The target is a Fis family transcriptional regulator from Burkholderiaceae.

Target sequence: MTRKASPTRAASAKSPRRRPKAMLRPIVPAKAGEISLDYHMTLEALRSGVANQYHVGSMAQAIYMAMLLNQRGYGSAVPELFRDAEGVILRCRQAGLDTGICVVDHDAYALLGQVLTLFDQQLAVTPVGELIAVNAKLKTLFSAANGHGDVDSENTA

Starting binder sequence: MSEFEQLVAESLRQDADYYRELMGGDADPAYAFLYYLYDQLAGPPDNEDDADEILEELERVAREDA

Predicted starting complex, target first:
Amino acid sequence: MTRKASPTRAASAKSPRRRPKAMLRPIVPAKAGEISLDYHMTLEALRSGVANQYHVGSMAQAIYMAMLLNQRGYGSAVPELFRDAEGVILRCRQAGLDTGICVVDHDAYALLGQVLTLFDQQLAVTPVGELIAVNAKLKTLFSAANGHGDVDSENTA
Amino acid sequence: MSEFEQLVAESLRQDADYYRELMGGDADPAYAFLYYLYDQLAGPPDNEDDADEILEELERVAREDA
């Protein structure tokens, strides 16, 4: 920092270390756009019947992320949106296992599209620090599924 | 875990395995997934200090295993 002597000028120009913390800003629009495009392309693959189980899983992740962000106050969707989207994806997954074809019908496409539209809006406003916190919840889920048993999993009920 | 949560977890495992392979195969899959998140969250930064902050926070969150 070679311009410490003129603090008032540095506030607006090249005081990058004094700028708002990266954690307090949303991800840059270019990255948000890339993420959005990937998920909307995934949905189109599901609509057209060219998707596979990877696409099903990717959509499930988007649904789960959108739900967690909604619970944290980013969005005002009703819980039924996420419950219905979960059902759609699980049926799509099962159809893929049974027939080799992962496809969603017109109503499912519209429902998943609503979730992705919400997720797009969330990415535009959610601070990076909140995204990291939500992804820590994903890591907890990942760790529990890989099965060293810290989780109380009598949940078949 | 619900059936849906199991699907999410399996998908996360597959993504972590993929990014582990991109990193040369030695990384813990959970840490490989966190470095993928770092790449997405940092974006093309105005300066490297922002990228370092994001990496430090991701590493802090990841050390829950330590």
């Amino acid at each position: 920092m070679t311009r410490k002597a003129s603090p008032t000028r540095a506030a607006s120009a090249k005081s990058p270390r004094r700028r708002p913390k990266a954690m307090l800003r949303p991800i840059v629009p270019a990255k948000a756009g890339e993420i959005s495009l990937d998920y909307h392309m995934t949905l189109e693959a599901l609509r057209s019947g060219v998707a596979n189980q990877y696409h099903v899983g990717s959509m499930a992740q988007a649904i789960y992320m959108a739900m967690l962000l909604n619970q944290r106050g980013y969005g005002s969707a009703v819980p039924e949106l996420f419950r219905d989207a979960e059902g759609v994806i699980l049926r799509c997954r099962q159809a893929g296992l049974d027939t080799g074809i992962c496809v969603v019908d017109h109503d499912a496409y519209a429902l998943l599209g609503q979730v992705l539209t919400l997720f797009d809006q969330q990415l535009a406003v959610t601070p990076v620090g909140e995204l990291i916190a939500v992804n820590a919840k994903l890591k907890t889920l990942f760790s529990a599924a890989n099965g060293h048993g810290d989780v109380d999993s009598e949940n078949t009920a | 875990m619900s059936e849906f949560e199991q699907l999410v977890a399996e998908s996360l495992r597959q993504d972590a395995d993929y990014y582990r392979e991109l990193m040369g195969g030695d990384a813990d899959p959970a840490y490989a997934f966190l470095y993928y998140l770092y790449d997405q969250l940092a974006g093309p930064p105005d300066n490297e200090d922002d990228a370092d902050e994001i990496l430090e926070e991701l590493e802090r969150v990841a050390r829950e295993d330590a």

Every structure and every change in binding described here comes from computer modelling of the interface, not from measurement.

What happens when the binder takes L7A in its first helix and I54M in its third? Prediction: it binds worse than the starting design. Binder Leu7 lies against target Val56, Ala60 and Arg93, whereas alanine reaches only Arg93. Binder Ile54 rests on target Met23 and Val128, but methionine finds no steady partner. The binder also moves, losing contact with target Ile132 and Ala136. Thinner hydrophobic packing is a likely cause, though the blame cannot be divided between the replacements.

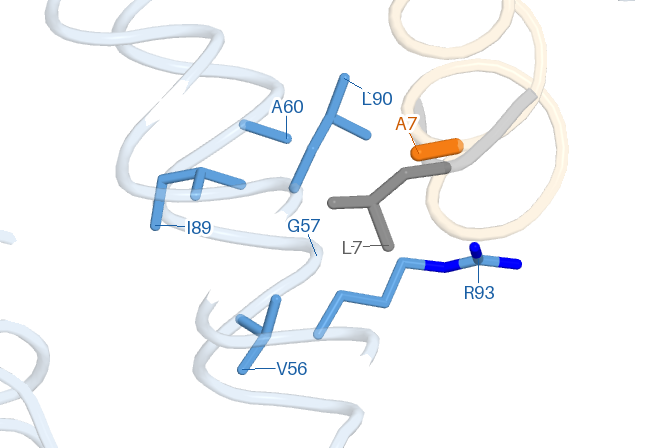
L7A near target Val56, Ala60 and Arg93, with the old side chain gray, the new one orange and target residues blue. Only one of the repeated predictions is pictured each time, with dashes for its possible hydrogen bonds; the text follows the consensus of the predictions, so the two can differ.

How does F4L, in the first helix, compare with the starting design? Prediction: the modelled interaction is about as strong. Binder Phe4 spreads over target Ala60, Ile63, Tyr64, Glu86 and Leu90. Leucine gives up Ile63 and Leu90, while binder Glu5 gains a hydrogen bond to target Tyr64 and binder Val8 reaches target Gln61. These gains may offset the smaller side chain. The running best keeps Phe4.

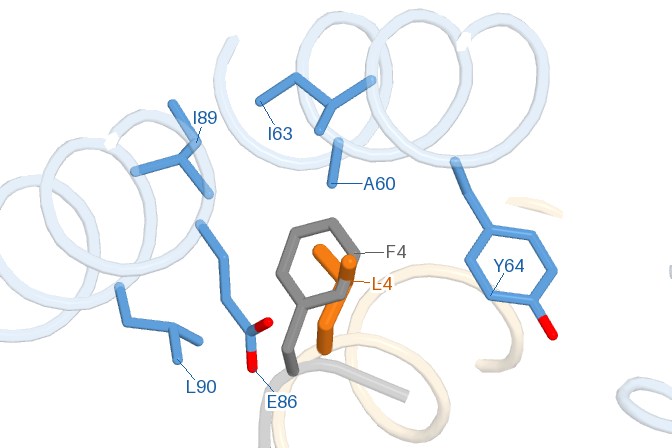
F4L among target Ala60, Ile63, Tyr64, Glu86 and Leu90.

What do D50Y and A62E do together in the third helix? Prediction: binding changes little. Binder Asp50 touches target Ala22 and forms a salt bridge with target Arg25; tyrosine keeps both partners, with a hydrogen bond in place of the bridge. At binder position 62, a backbone hydrogen bond to target Lys139 gives way to packing by glutamate. The binder shifts, but retaining these partners may explain the even result. Neither replacement is kept.

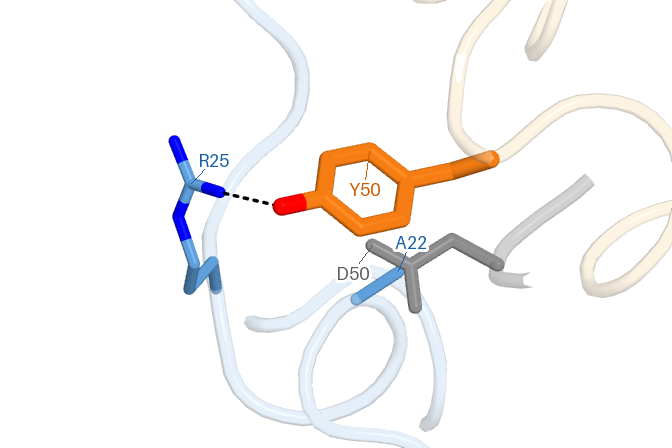
D50Y beside target Ala22 and Arg25.

What about L41A, in the second helix? Prediction: the modelled interface deteriorates. Binder Leu41 meets target Leu131, a natural hydrophobic pairing. With alanine the binder settles differently, and this position touches target Ile27 instead. Binder Leu34 gains target Asn135, but binder Ala16 loses target Phe142. The short methyl group probably cannot supply the packing that leucine gives in this arrangement, and Leu41 stays.

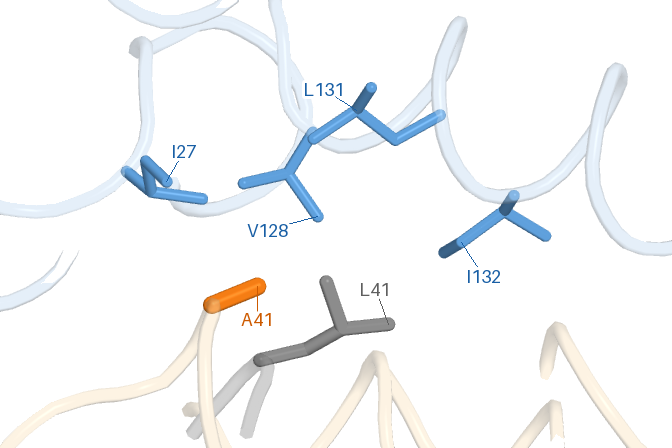
L41A with target Ile27, Val128, Leu131 and Ile132.

Does S2T, at the binder's N-terminus, make a difference? Prediction: essentially none. Neither serine nor threonine has a lasting contact with the target, so the extra methyl group has little to act on. Binder Glu53 gains some packing against target Ala22, but the starting design remains the running best.

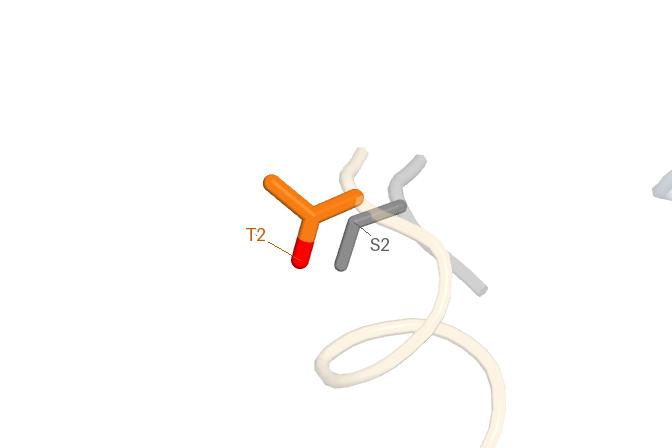
S2T, with no target residue near enough to be drawn.

What follows from D49E, which lengthens an acidic side chain in the third helix? Prediction: the candidate binds about as well as the running best. Binder Asp49 forms a salt bridge with target Arg17, while glutamate merely grazes target Ser15. The bridge therefore seems to contribute little, as is common for ion pairs exposed to water. The replacement is set aside.

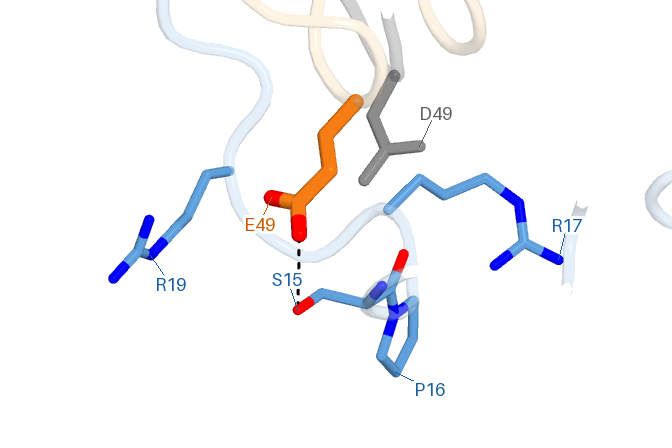
D49E near target Ser15, Pro16, Arg17 and Arg19.

How does the binder respond to D65A, near its C-terminus? Prediction: the modelled interaction holds steady. The salt bridge from binder Asp65 to target Lys139 disappears, and alanine only brushes target Ala136 and Thr140. Elsewhere, binder Val8 picks up target Gln61. This ion pair also looks dispensable, though removing it brings no advantage, and Asp65 is retained.

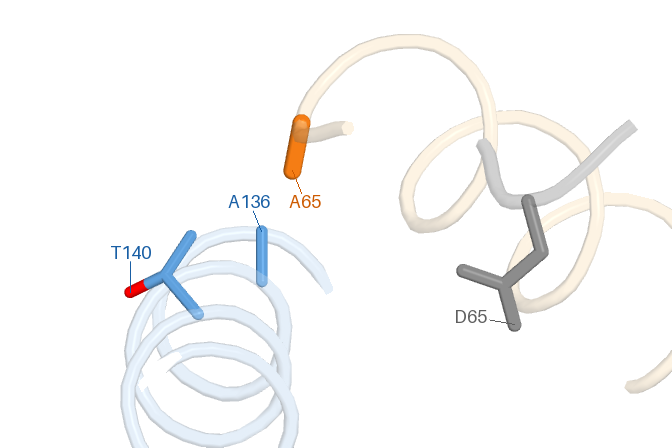
D65A near target Ala136 and Thr140, with the old binder overlaid on the new pose.

What does L12S do in the middle of the first helix? Prediction: binding stays roughly level. Binder Leu12 sits against target Gln61 and Leu138, which the small, polar serine scarcely reaches. Binder Glu53 gains contact with target Ala22. The starting design apparently does not depend on leucine's bulk here, but the running best keeps it.

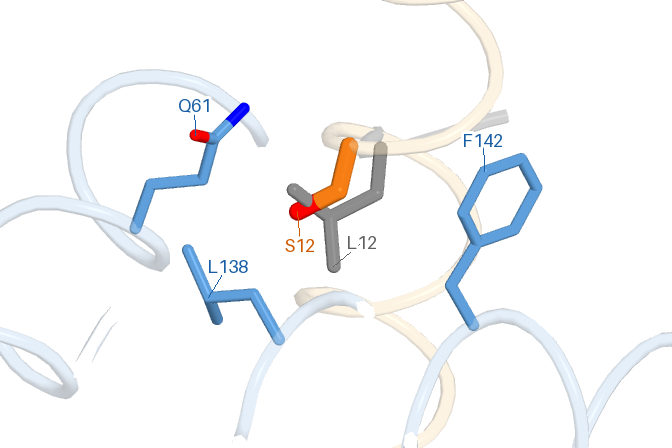
L12S beside target Gln61, Leu138 and Phe142.

And A30S, in the loop before the second helix? Prediction: it is expected neither to help nor to hurt. Alanine and serine alike make only glancing contact with target Lys139 and Phe142. The salt bridge between binder Asp65 and target Lys139 drops out, again without evident cost. The candidate is not carried forward.

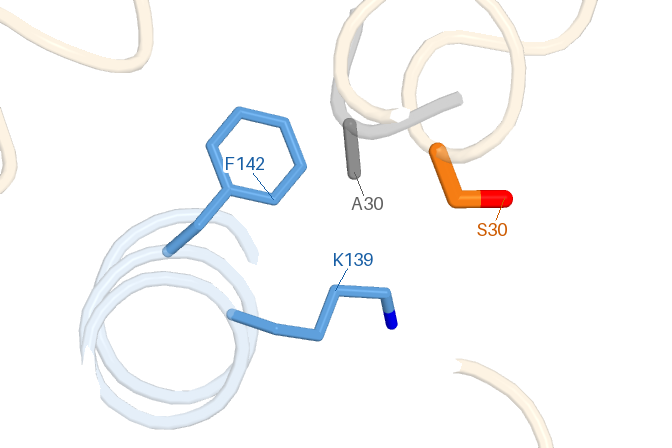
A30S near target Lys139 and Phe142.

What comes of pairing E5Q in the first helix with P44D in the loop after the second? Prediction: the modelled interface improves. Binder Gln5 lies against target Leu141 just as glutamate does. Binder Pro44 has no steady partner, but aspartate meets target Lys31, whose charge complements its own. The binder repositions: its Ala9 and Pro29 gain target Phe142, and its Ala30 gains target Lys139. In exchange, binder Ala16, Leu37 and Leu41 lose target Phe142, Asn135 and Leu131, respectively. Neither replacement can be credited alone, and both enter the new running best.

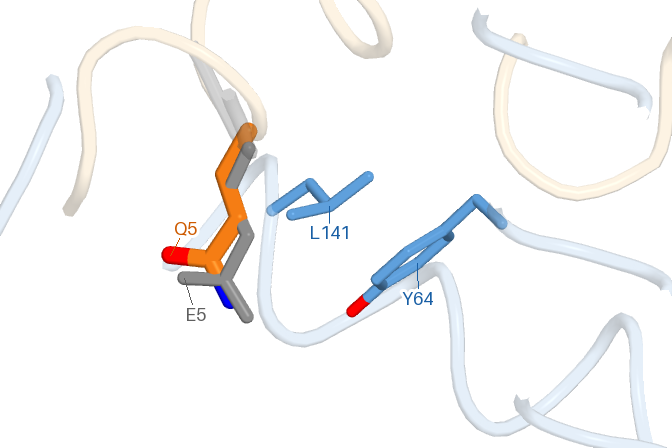
E5Q beside target Tyr64 and Leu141.

What is the effect of adding A27I, in the loop after the first helix? Prediction: the candidate binds better. Neither binder Ala27 nor the isoleucine holds a steady contact with the target, so direct contacts do not explain the gain. The binder does change position, and the larger, branched side chain may influence how the loop sits. Ile27 joins the running best.

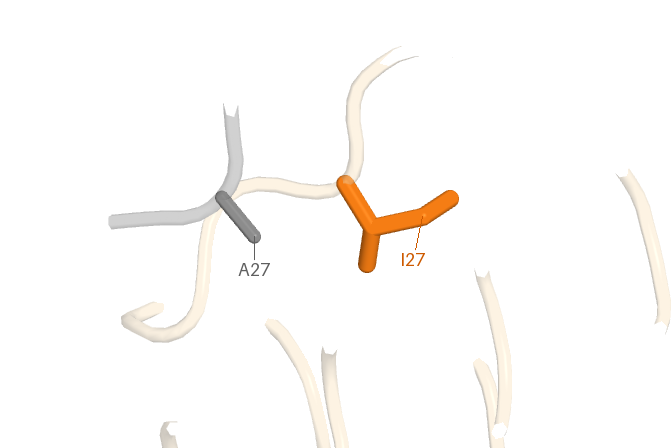
A27I, with no target residue within drawing range.

How does R13D, a charge reversal in the first helix, fare? Prediction: the modelled interaction gets stronger. Binder Arg13 leans on target Phe142, which aspartate hardly touches, while binder Glu53 gains contact with target Lys21. Since the local contact shrinks, the benefit may be electrostatic: a more negative binder could suit the lysines and arginines around this site. Asp13 is carried forward.

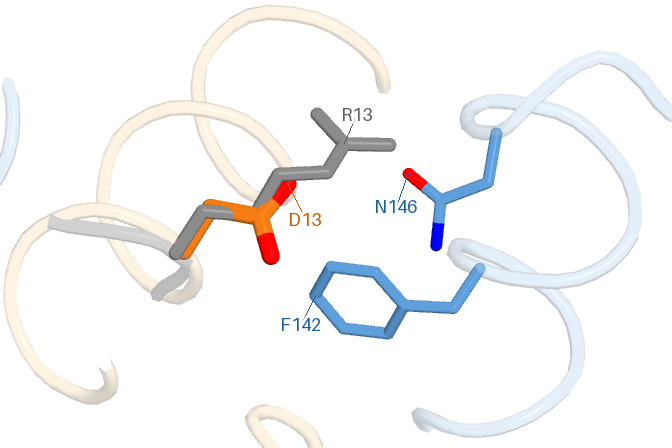
R13D near target Phe142 and Asn146.

What happens with D15N, which turns an acid in the first helix into its amide? Prediction: the candidate binds far worse. Binder Asp15 hydrogen bonds to target Gln61, and so does asparagine. However, the binder shifts and its Phe33 loses target Phe119. The surviving hydrogen bond evidently is not enough, which suggests that the carboxylate's charge or bonding geometry matters. Asp15 remains.

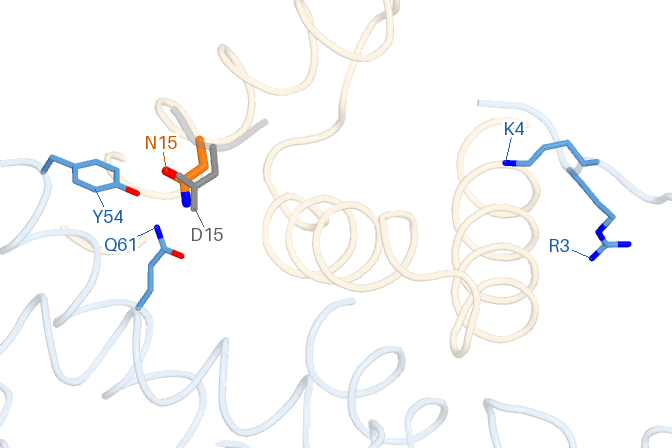
D15N with target Arg3, Lys4, Tyr54 and Gln61.

What do we get from N47D, in the loop before the third helix, combined with I54T? Prediction: the modelled interface deteriorates sharply. Binder Asn47 only skims target Val28 and Lys31, and aspartate has no steady partner. Threonine at binder position 54 loses isoleucine's hold on target Met23 and Val128. As the binder moves, its Leu7, Tyr31 and Gln40 part from target Val56, Ala136 and Lys31, respectively. Both candidates that replace Ile54 lose its hydrophobic contacts and fare worse, which suggests it matters, although neither tests it alone. This pair is dropped.

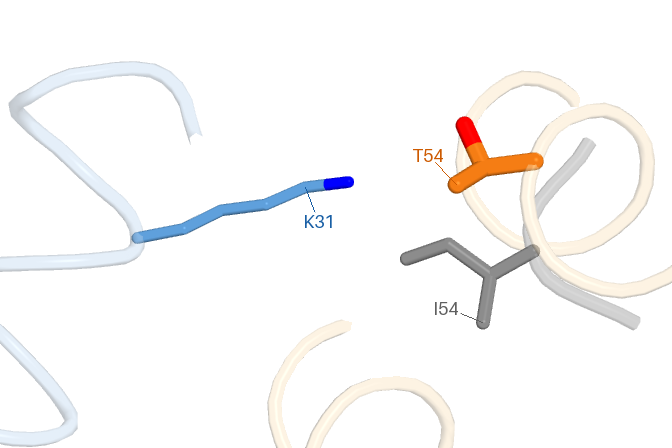
I54T with target Lys31, the old binder superimposed on the new pose.

Where does S11D, in the first helix, leave the design? Prediction: it is expected to hurt badly. Binder Ser11 fits against target Gly57 and Gln61, hydrogen bonding to the glycine's backbone and to the glutamine. Aspartate still touches Gly57 but bonds to the backbone of target Ser58 instead. The binder is displaced, its Asp15 loses the bond to target Gln61, and its Leu7 and Phe33 lose target Val56 and Phe119. This close approach probably suits a small, neutral hydroxyl better than a carboxylate, and Ser11 stays.

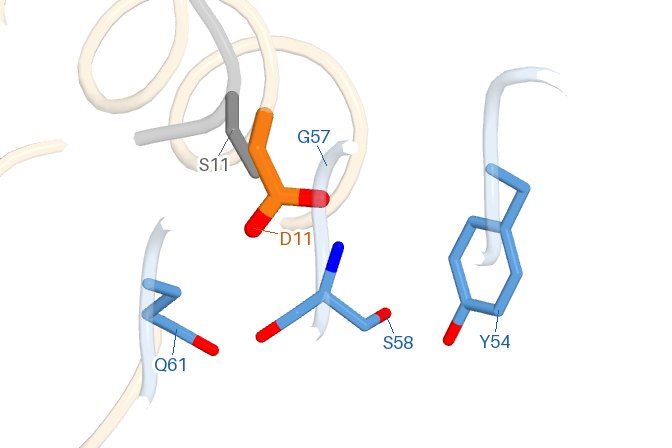
S11D among target Tyr54, Gly57, Ser58 and Gln61.

How do D28N and Y31W play out in the loop before the second helix? Prediction: the modelled interaction gets much weaker. Binder Asp28 forms a salt bridge with target Lys139, which neutral asparagine only brushes. Binder Tyr31 covers target Asn135, Ala136 and Lys139, and tryptophan lets go of Asn135. Binder Ala30 gains a backbone hydrogen bond to target Asn135, and binder Glu53 reaches target Pro20. Against that, binder Asp44 loses its salt bridge to target Lys31, and the contacts with target Val56 and Phe119 vanish. The lost charge, the larger ring or both could be responsible; neither replacement is kept.

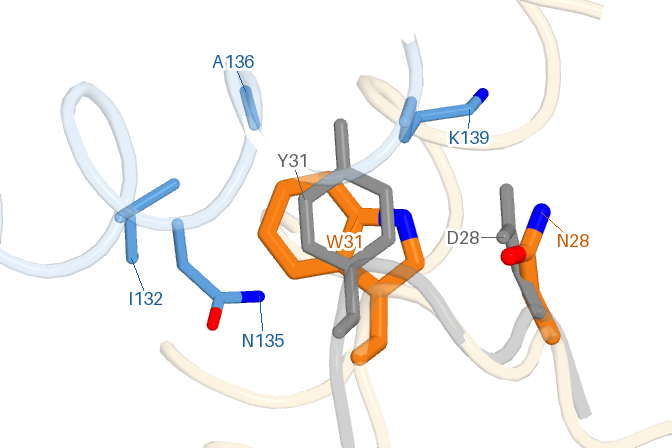
Y31W and D28N near target Ile132, Asn135, Ala136 and Lys139.

What does Y18F, the removal of a hydroxyl from the first helix, bring? Prediction: the candidate binds worse. Neither ring makes a steady contact with the target, though the binder's placement changes. The contacts offer no explanation; perhaps the hydroxyl supports the binder's own structure. The running best retains Tyr18.

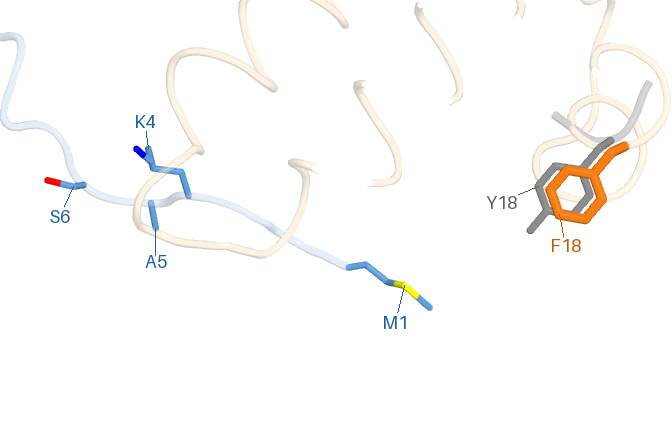
Y18F near target Met1, Lys4, Ala5 and Ser6.

What is the result of V8E, in the first helix? Prediction: binding is far worse. Binder Val8 nestles among target Ala60, Tyr64 and Leu141. With glutamate, the model cannot place the binder reliably, so no new contacts can be described. Burying a charge among these largely nonpolar neighbours is probably too costly, and valine stays.

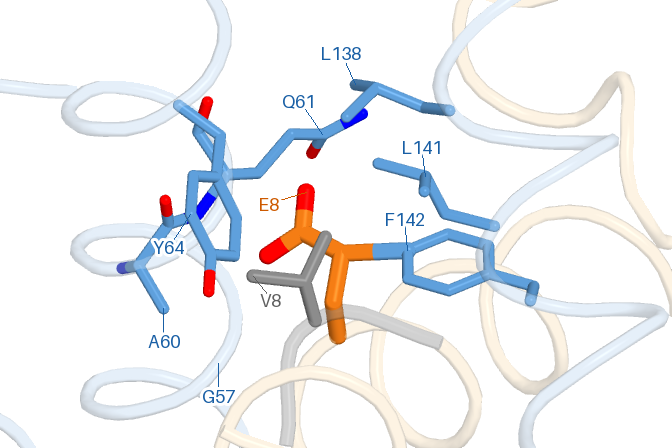
V8E with target Ala60, Gln61, Tyr64, Leu138, Leu141 and Phe142.

How does L12I, which exchanges a first-helix leucine for its isomer, turn out? Prediction: the modelled interface deteriorates greatly. In the running best, binder Leu12 contacts target Gln61, Leu138 and Phe142, and isoleucine misses Phe142. Binder Leu7 and Tyr31 lose target Val56 and Lys139, and the salt bridge from binder Asp44 to target Lys31 breaks. Because serine is tolerated here in the starting design, simple loss of hydrophobic contact is an incomplete explanation. Isoleucine's branching near the backbone may fit poorly, or the position may be more demanding in the repositioned binder. Leu12 is kept.

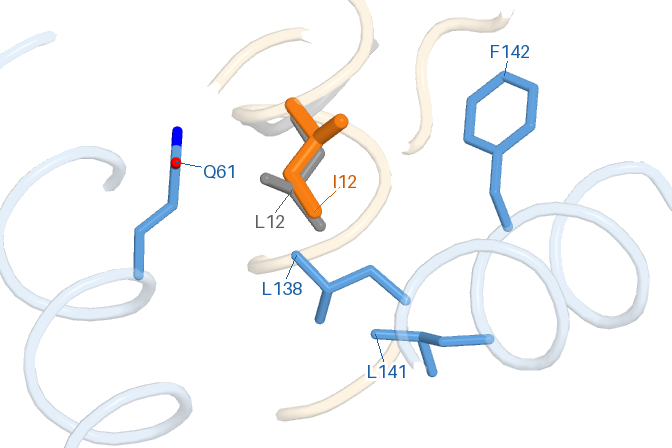
L12I beside target Gln61, Leu138, Leu141 and Phe142.

The best design overall carries E5Q, R13D, A27I and P44D. It is predicted to bind far better than the starting design, and its interface is modelled with confidence.

Final binder sequence: MSEFQQLVAESLDQDADYYRELMGGDIDPAYAFLYYLYDQLAGDPDNEDDADEILEELERVAREDA

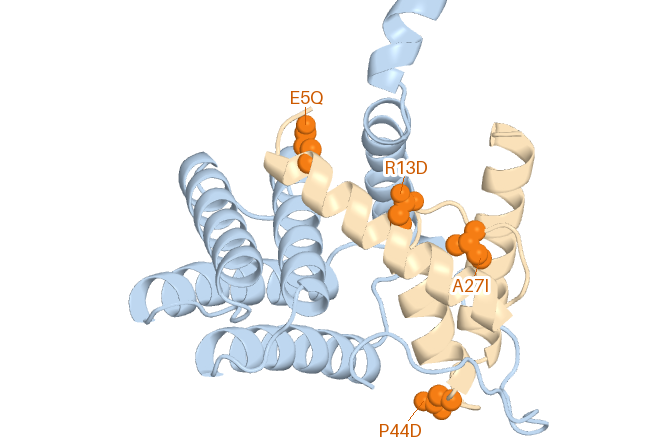
The whole final complex, with the target pale blue, the binder pale orange and side chains that differ from the start shown as orange spheres.

What, then, does this target want from a binder? The predictions favor a first helix with a nonpolar face: binder Val8 against target Ala60, Tyr64 and Leu141, flanked by Phe4, Leu7 and Leu12. Leucine can serve at position 4, at least in the starting design. Beside that face they favor precise polar partners, with a small hydroxyl at binder position 11 for target Gly57 and Gln61, and a carboxylate at 15 for Gln61.

Further along, the favored design sets binder Phe33 against target Ile35, Tyr39, Met65 and Phe119, and binder Ile54 against target Met23 and Val128. Binder Asp28 and Tyr31 engage target Lys139, and binder Asp44 pairs with target Lys31, though none of these is tested alone. The predictions also prefer Asp13, Tyr18 and Ile27 in the binder, despite little direct contact, while the salt bridges from binder positions 49 and 65 appear optional in the starting design. They argue against an acid at binder position 8 or 11, an amide in place of Asp15, isoleucine at 12 and trimming Leu41 to alanine.